# Mutating a nanobody against a LeuA allosteric domain

The target is a Myxococcales bacterium protein containing the allosteric (dimerisation) domain of 2-isopropylmalate synthase, LeuA.

Target sequence: MGDTDNDEIGRAAAAALEAANTWRGERWFEAADIQLVLELNGGQAPVVTGWTARLGNVEIAGAATAVIALEMLRDVFRNTTASRRTRR

Starting nanobody, numbered sequentially along the chain: QVQLVESGGGLVQAGDSLRLSCAASGLTSSDNILGWFRQAPGREREFVASINYDGNTRYGTDSVKGRFAISRDNAKNTMYLQMNSLKPEDTAVYYCAALVLIRTLRYRLYWGQGTQVTVSS

Structure prediction before any mutation:
Amino acid sequence: MGDTDNDEIGRAAAAALEAANTWRGERWFEAADIQLVLELNGGQAPVVTGWTARLGNVEIAGAATAVIALEMLRDVFRNTTASRRTRR
Amino acid sequence: QVQLVESGGGLVQAGDSLRLSCAASGLTSSDNILGWFRQAPGREREFVASINYDGNTRYGTDSVKGRFAISRDNAKNTMYLQMNSLKPEDTAVYYCAALVLIRTLRYRLYWGQGTQVTVSS
């Protein structure tokens, strides 16, 4: 199954973007700053092995779907923000 | 090497409970997040629940919240998913996953092979 709901990808990307800008403390990142990258095997017969999502200096590799990659990206930014607030 | 091995799946009837286990090895840092995903036939793999090393949990859709409970035993490097009030729509392959920091700001998801859960009406 290779089909993905474009609305679902868009919602996950928006949530990751919001989490990153919350972490930043300002509207710094734009949607175009998000990169989604298809992972392939190292062999001669290409097989999709996963997805990588990047925003800013944060990278999530090895996700089974683009939505998962974006959700993990969101979660990393949310966890970093919470840690920063609790340390104060 | 990160290795994740699921167990506890099976065939049950609607309303039953199951407890899934995931034995994790090769985790390089205590700052990891363990989680469960599931994939039903013809659908994309979806997030079910996660738990970080400190025990903070997150749950996916409202349909699993309140019915499923994730926990971990850091001494055994084992994570559990207690699934109560199972419904036929919970039928899926359940995958253990680990989100591991492998370099500064770079994370990788590792996956188990999956365990089948089938809920008959």

All structures and effects on binding here are computed, not measured, and reflect how a structure prediction model judges the interface.

Trial 1. Q: What does L109I, in the binder's CDR3 loop, do to the starting design? A: Computed binding is about unchanged, so the starting design stays as the current lead. Like leucine, Ile109 makes a backbone hydrogen bond to target Ala61 and touches Ala63 and Met72, and it also reaches Ile60. Meanwhile, binder Glu44 leaves target Thr65 and sits near the like charges of Asp5 and Glu8, which may offset any gain.

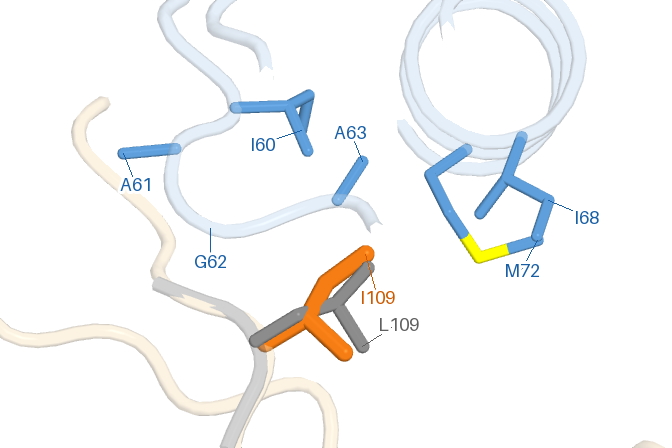
L109I with target Ile60, Ala63 and Met72, showing the old side chain in gray, the new one in orange and the target's residues in blue. The close-ups each come from a single predicted structure, whose polar contacts are dashed; the text counts only contacts that most of the models share.

Trial 2. Q: How does L105E+Y107I, both in CDR3, compare? A: Computed binding goes down sharply. In the current lead, binder Leu105 rests against target Asn57 and Val58, and Tyr107 against Val58, Ile60 and Val76, while both hydrogen bond to the backbone of a target strand. The mutant cannot be placed reliably. Either a new negative charge near target Glu59 or the missing ring could be responsible.

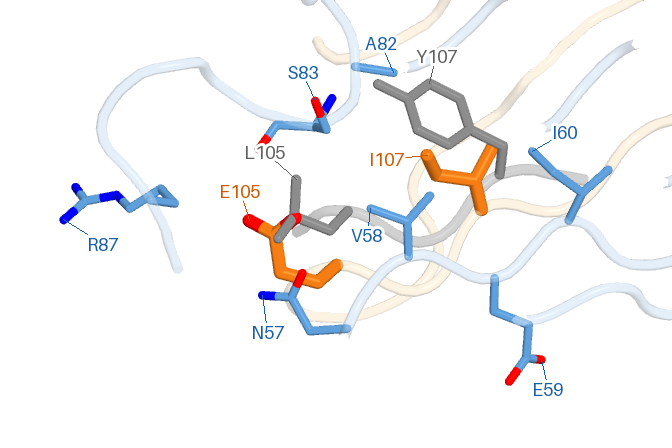
L105E+Y107I with target Asn57, Val58, Glu59 and Ile60.

Trial 3. Q: What happens with L105V+L109T? A: The calculation strongly disfavors the pair, and no dependable complex emerges. Both replacements are shorter and branch close to the backbone. Threonine also brings a hydroxyl to where Leu109 meets the nonpolar target residues Ala63 and Met72, a plausible cost that this trial cannot isolate.

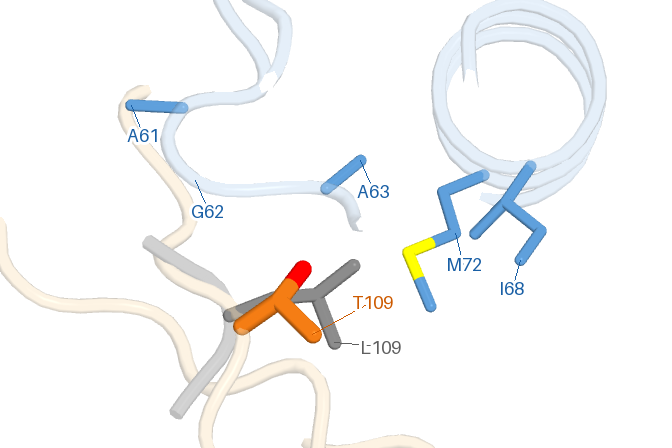
L109T with target Ala63, Ile68 and Met72.

Trial 4. Q: What is the effect of Y107M on its own? A: The nanobody is much less likely to bind, by the model, and its position becomes uncertain. Methionine is hydrophobic but flexible, and it lacks the broad face that Tyr107 lays over target Val58, Ile60 and Val76. Greasiness alone seems insufficient here.

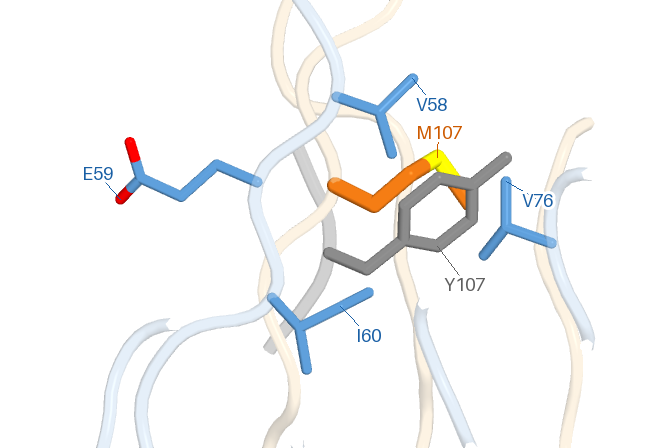
Y107M with target Val58, Glu59, Ile60 and Val76.

Trial 5. Q: How does L109F fare? A: It is a better predicted binder and becomes the current lead. Phe109 keeps leucine's backbone bond to target Ala61 and its contacts with Ala63 and Met72, then adds Ile60, Gly62 and Ile68. The ring probably fills the space between the target's strand and helix more completely. Nearby, binder Trp111 gains contact with target Ala63, while Tyr107 loses Val58.

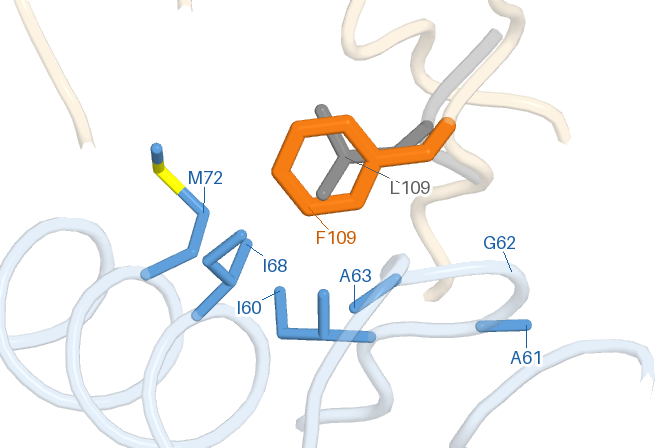
L109F with target Ile60, Gly62, Ala63, Ile68 and Met72.

Trial 6. Q: What does F109R do at the same position? A: Computed binding falls steeply, and the model no longer settles on a binding mode. Phe109 lies among target Ile60, Ile68 and Met72, none of which can balance a charge. Burying arginine there is probably costly.

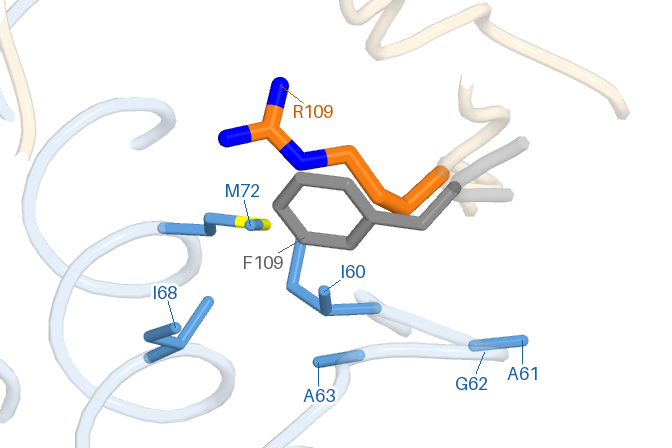
F109R with target Ile60, Ile68 and Met72.

Trial 7. Q: Where does L105I+F109H leave the design? A: The pair is expected to hurt badly, with no trustworthy placement on the target. Histidine keeps a ring at binder position 109, but a smaller, polar one that may suit the hydrophobic surroundings poorly. Isoleucine also reshapes the side chain beside target Asn57 and Val58, so either mutation could contribute.

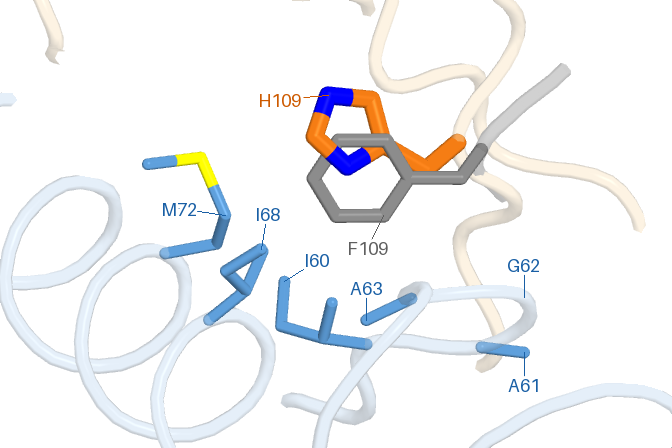
F109H with target Ile60, Ala63, Ile68 and Met72.

Trial 8. Q: What follows from Y107H+R108K, at neighboring CDR3 positions? A: This is a much poorer predicted binder. His107 preserves tyrosine's backbone bonds to target Glu59 and Ala61 and its contacts with Ile60 and Val76. Lys108, however, loses the salt bridge that Arg108 makes to target Glu39 in the current lead, and only grazes Ala61. That loss or the smaller, more polar ring may matter, though the contacts do not settle which.

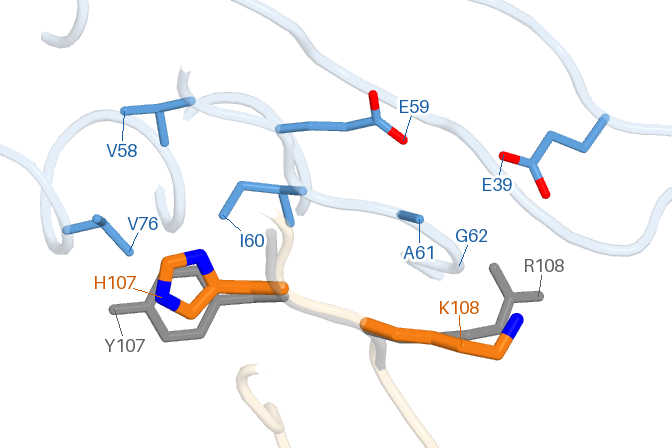
Y107H+R108K with target Glu39, Glu59, Ile60, Ala61 and Val76.

Trial 9. Q: How does the model respond to L99Y+T104E, also in CDR3? A: It strongly disfavors the pair and finds no convincing way to dock it. Binder Leu99 touches target Met72, where a bulkier tyrosine might crowd the interface. Thr104 has no lasting contact with the target, so the contacts say little about the added glutamate.

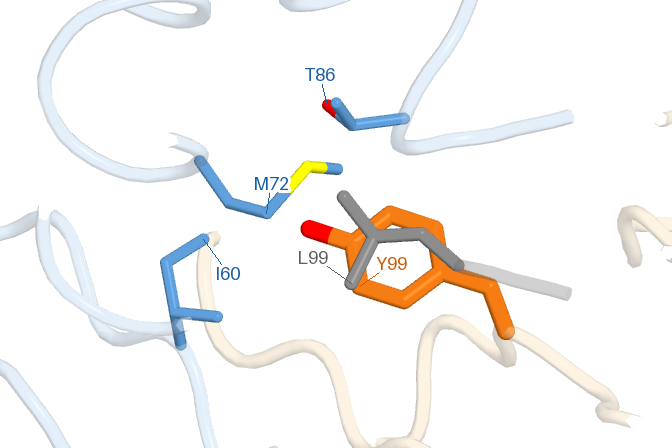
L99Y with target Ile60, Met72 and Thr86.

Trial 10. Q: What comes of L99W+F109I? A: Binding is far less likely, by the model, and the arrangement of the two proteins is unclear. Binder Leu99 and Phe109 both lean on target Met72, and this pair enlarges one while shrinking the other. Isoleucine matched leucine in trial 1, which casts suspicion on tryptophan's bulk, but giving up the Phe109 ring probably costs something too.

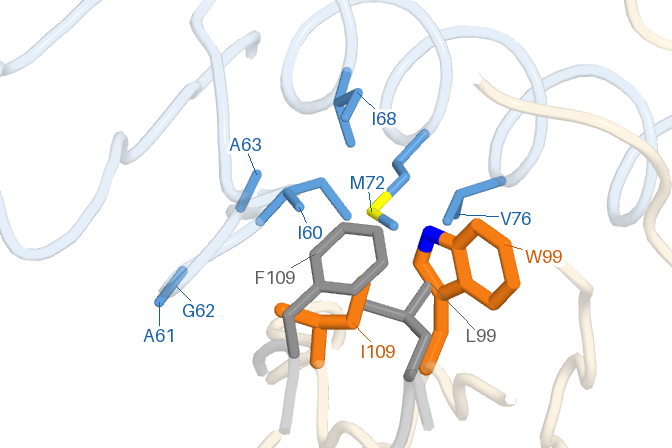
L99W+F109I with target Ile60, Ile68, Met72 and Val76.

Trial 11. Q: And F109N by itself? A: Computed binding goes down a long way, leaving no reliable complex. Asparagine is too short to match the ring's reach across target Ile60, Ile68 and Met72, and these side chains offer its amide little to bond with. Together with F109R, this suggests that the site needs a nonpolar occupant.

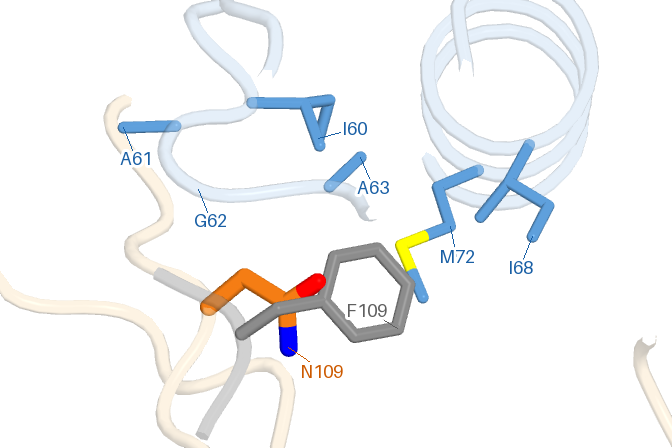
F109N with target Ile60, Ile68 and Met72.

Trial 12. Q: What does the single mutation Y107N do? A: It is expected to hurt severely, and the model cannot position the binder with assurance. Asparagine could in principle make the same backbone bonds to target Glu59 and Ala61, but it offers little cover for Ile60 and Val76. Those bonds may depend on a ring to hold the loop in place.

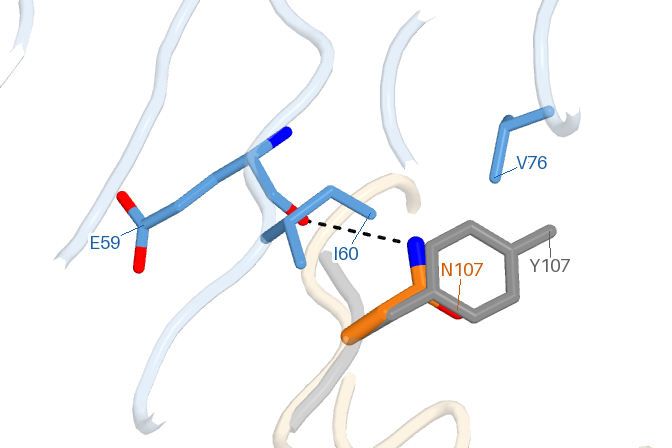
Y107N with target Glu59, Ile60 and Val76.

Trial 13. Q: What about R58S+Y107W, spanning CDR2 and CDR3? A: Computed binding goes up, and this design becomes the current lead. Binder Arg58 forms a salt bridge with target Asp75 and a hydrogen bond to Asn79, but sits near the like charge of Arg74. Ser58 avoids that repulsion and hydrogen bonds to Asp75. Trp107 keeps tyrosine's contacts using a larger ring system. Binder Phe47 also now meets target Glu71 and Met72, and binder Asn52 meets Asn79. A closer fit along the helix may explain the gain, though neither mutation can be credited alone.

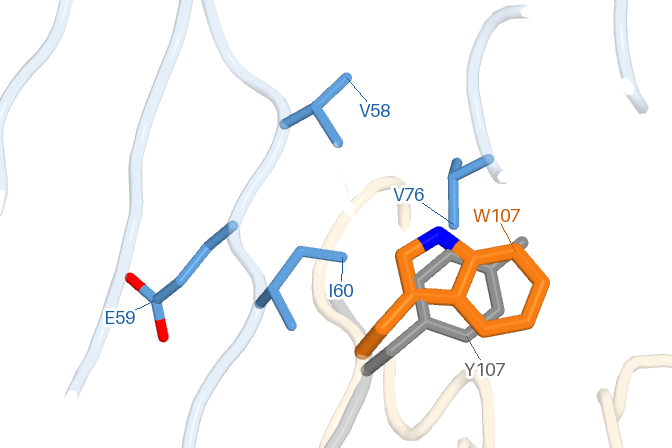
Y107W with target Val58, Glu59, Ile60 and Val76.

Trial 14. Q: How does S58T+F109H perform? A: The calculation disfavors it heavily and yields no credible docked structure. Threonine retains the hydroxyl that binder Ser58 offers target Asp75, but adds a methyl group. Histidine again puts a polar ring in the hydrophobic site. It is the likelier cause, given trial 7, but it is not tested alone.

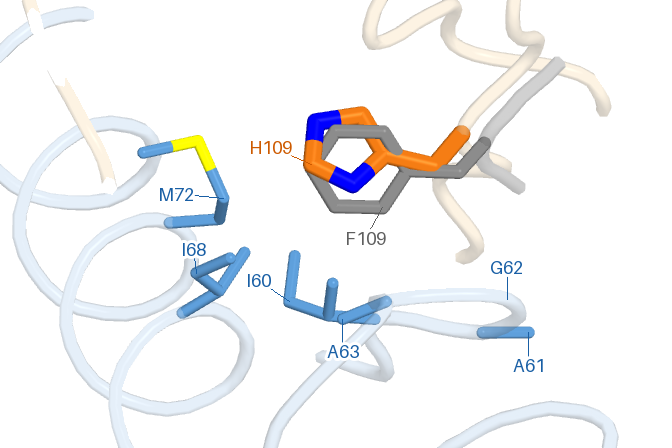
F109H with target Ile60, Gly62, Ile68 and Met72.

Trial 15. Q: What is the result of N52E+F109I? A: The design is a far poorer predicted binder, with no well-defined position on the target. In CDR2, Asn52 touches target Asn79, and glutamate would bring negative charge toward a helix already carrying Asp75. Isoleucine also removes the ring that spans strand and helix. Both changes could be costly.

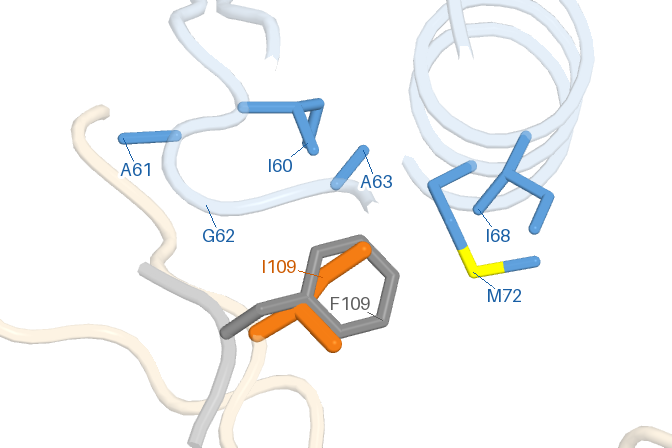
F109I with target Ile60, Ala63, Ile68 and Met72.

Trial 16. Q: What does L101R+F109L, both in CDR3, bring? A: Computed binding drops substantially, and the binding mode becomes uncertain. Restoring leucine undoes the mutation from trial 5, yet the starting design docks with leucine there. Binder Leu101 makes no consistent target contact, so the contacts do not fully explain the drop. Arginine might disturb the loop's shape.

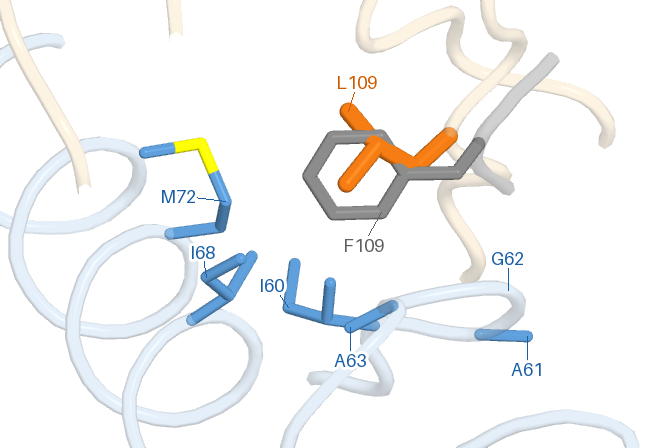
F109L with target Ile60, Gly62, Ile68 and Met72.

Trial 17. Q: How does N52L+R108Y turn out? A: It is much less likely to bind, by the model. Leu52 still touches target Asn79, and Tyr108 lies against Ala61 and Gly62, whereas Arg108 in the current lead only brushes Ala61. However, binder Ser58 loses its hydrogen bond to target Asp75. That may contribute, and the added contact along the strand evidently does not compensate.

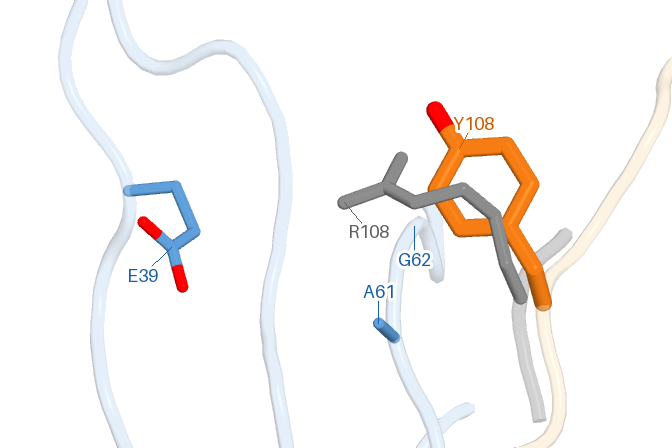
R108Y with target Glu39, Ala61 and Gly62.

Trial 18. Q: What is the effect of L105G+R108E? A: The calculation favors the pair, which becomes the current lead. Gly105 gives up leucine's contacts with target Asn57 and Val58 but keeps the backbone bond to Glu59. Glu108, like arginine, only skims Ala61, and binder Trp111 loses contact with target Ala63. These contacts do not explain the gain. Glycine may let the loop turn more comfortably, but its effect cannot be separated from the charge reversal.

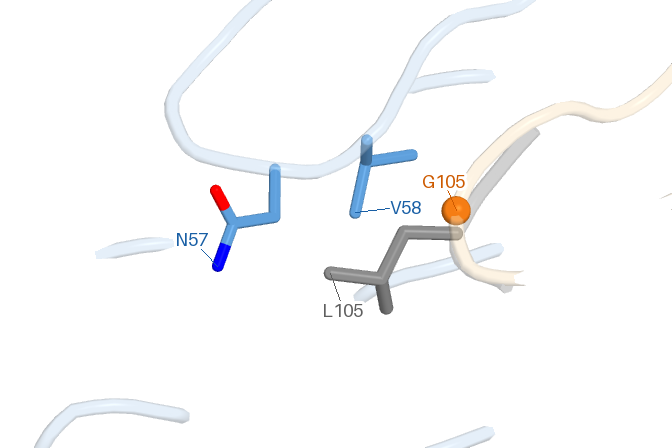
L105G with target Asn57 and Val58.

The best design overall carries R58S+L105G+Y107W+R108E+L109F. It is a far better predicted binder than the start, and its interface is modelled with confidence.

Final sequence: QVQLVESGGGLVQAGDSLRLSCAASGLTSSDNILGWFRQAPGREREFVASINYDGNTSYGTDSVKGRFAISRDNAKNTMYLQMNSLKPEDTAVYYCAALVLIRTGRWEFYWGQGTQVTVSS

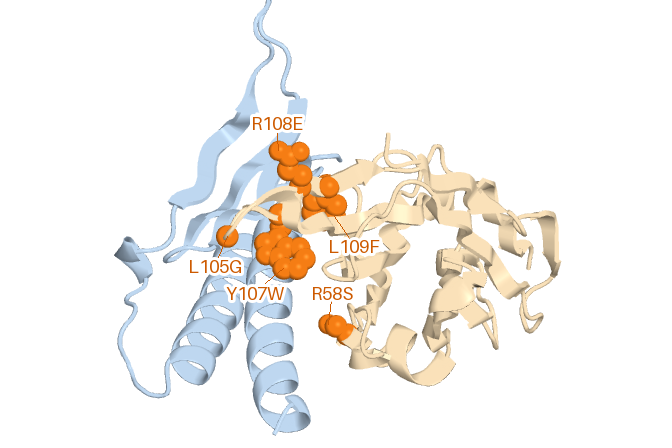
The whole final complex, with the target in pale blue, the binder in pale orange and the side chains that differ from the start as orange spheres.

For this target, the predictions favor a CDR3 that pairs with the exposed strand and covers the hydrophobic surface between strand and helix. Binder positions 105, 107 and 109 hydrogen bond to the backbone of target Glu59 and Ala61, Trp111 bonds to the backbone of Gly62, and Arg106 forms a salt bridge with Glu59. The best supported side chain choice is phenylalanine at 109, reaching target Ile60, Ile68 and Met72. Position 107 appears to need a large aromatic, tyrosine or tryptophan, over Ile60 and Val76. Positions 105 and 108 can do with little side chain contact.

Along the helix, the favored design uses small polar CDR2 residues: Ser50 and Ser58 bond to target Asp75, Ser58 also bonds to Arg74, and Asn52 touches Asn79. Binder Leu99 and the framework's Phe37 and Phe47 gather around target Met72, while Glu44 and Arg45 meet the loop at Ala64 and Thr65.

The predictions argue against charged or polar side chains at binder position 109 and against losing the ring at 107. Bulky aromatics at 99 and replacements for Asn52 also look unfavorable, although that evidence comes only from paired mutations.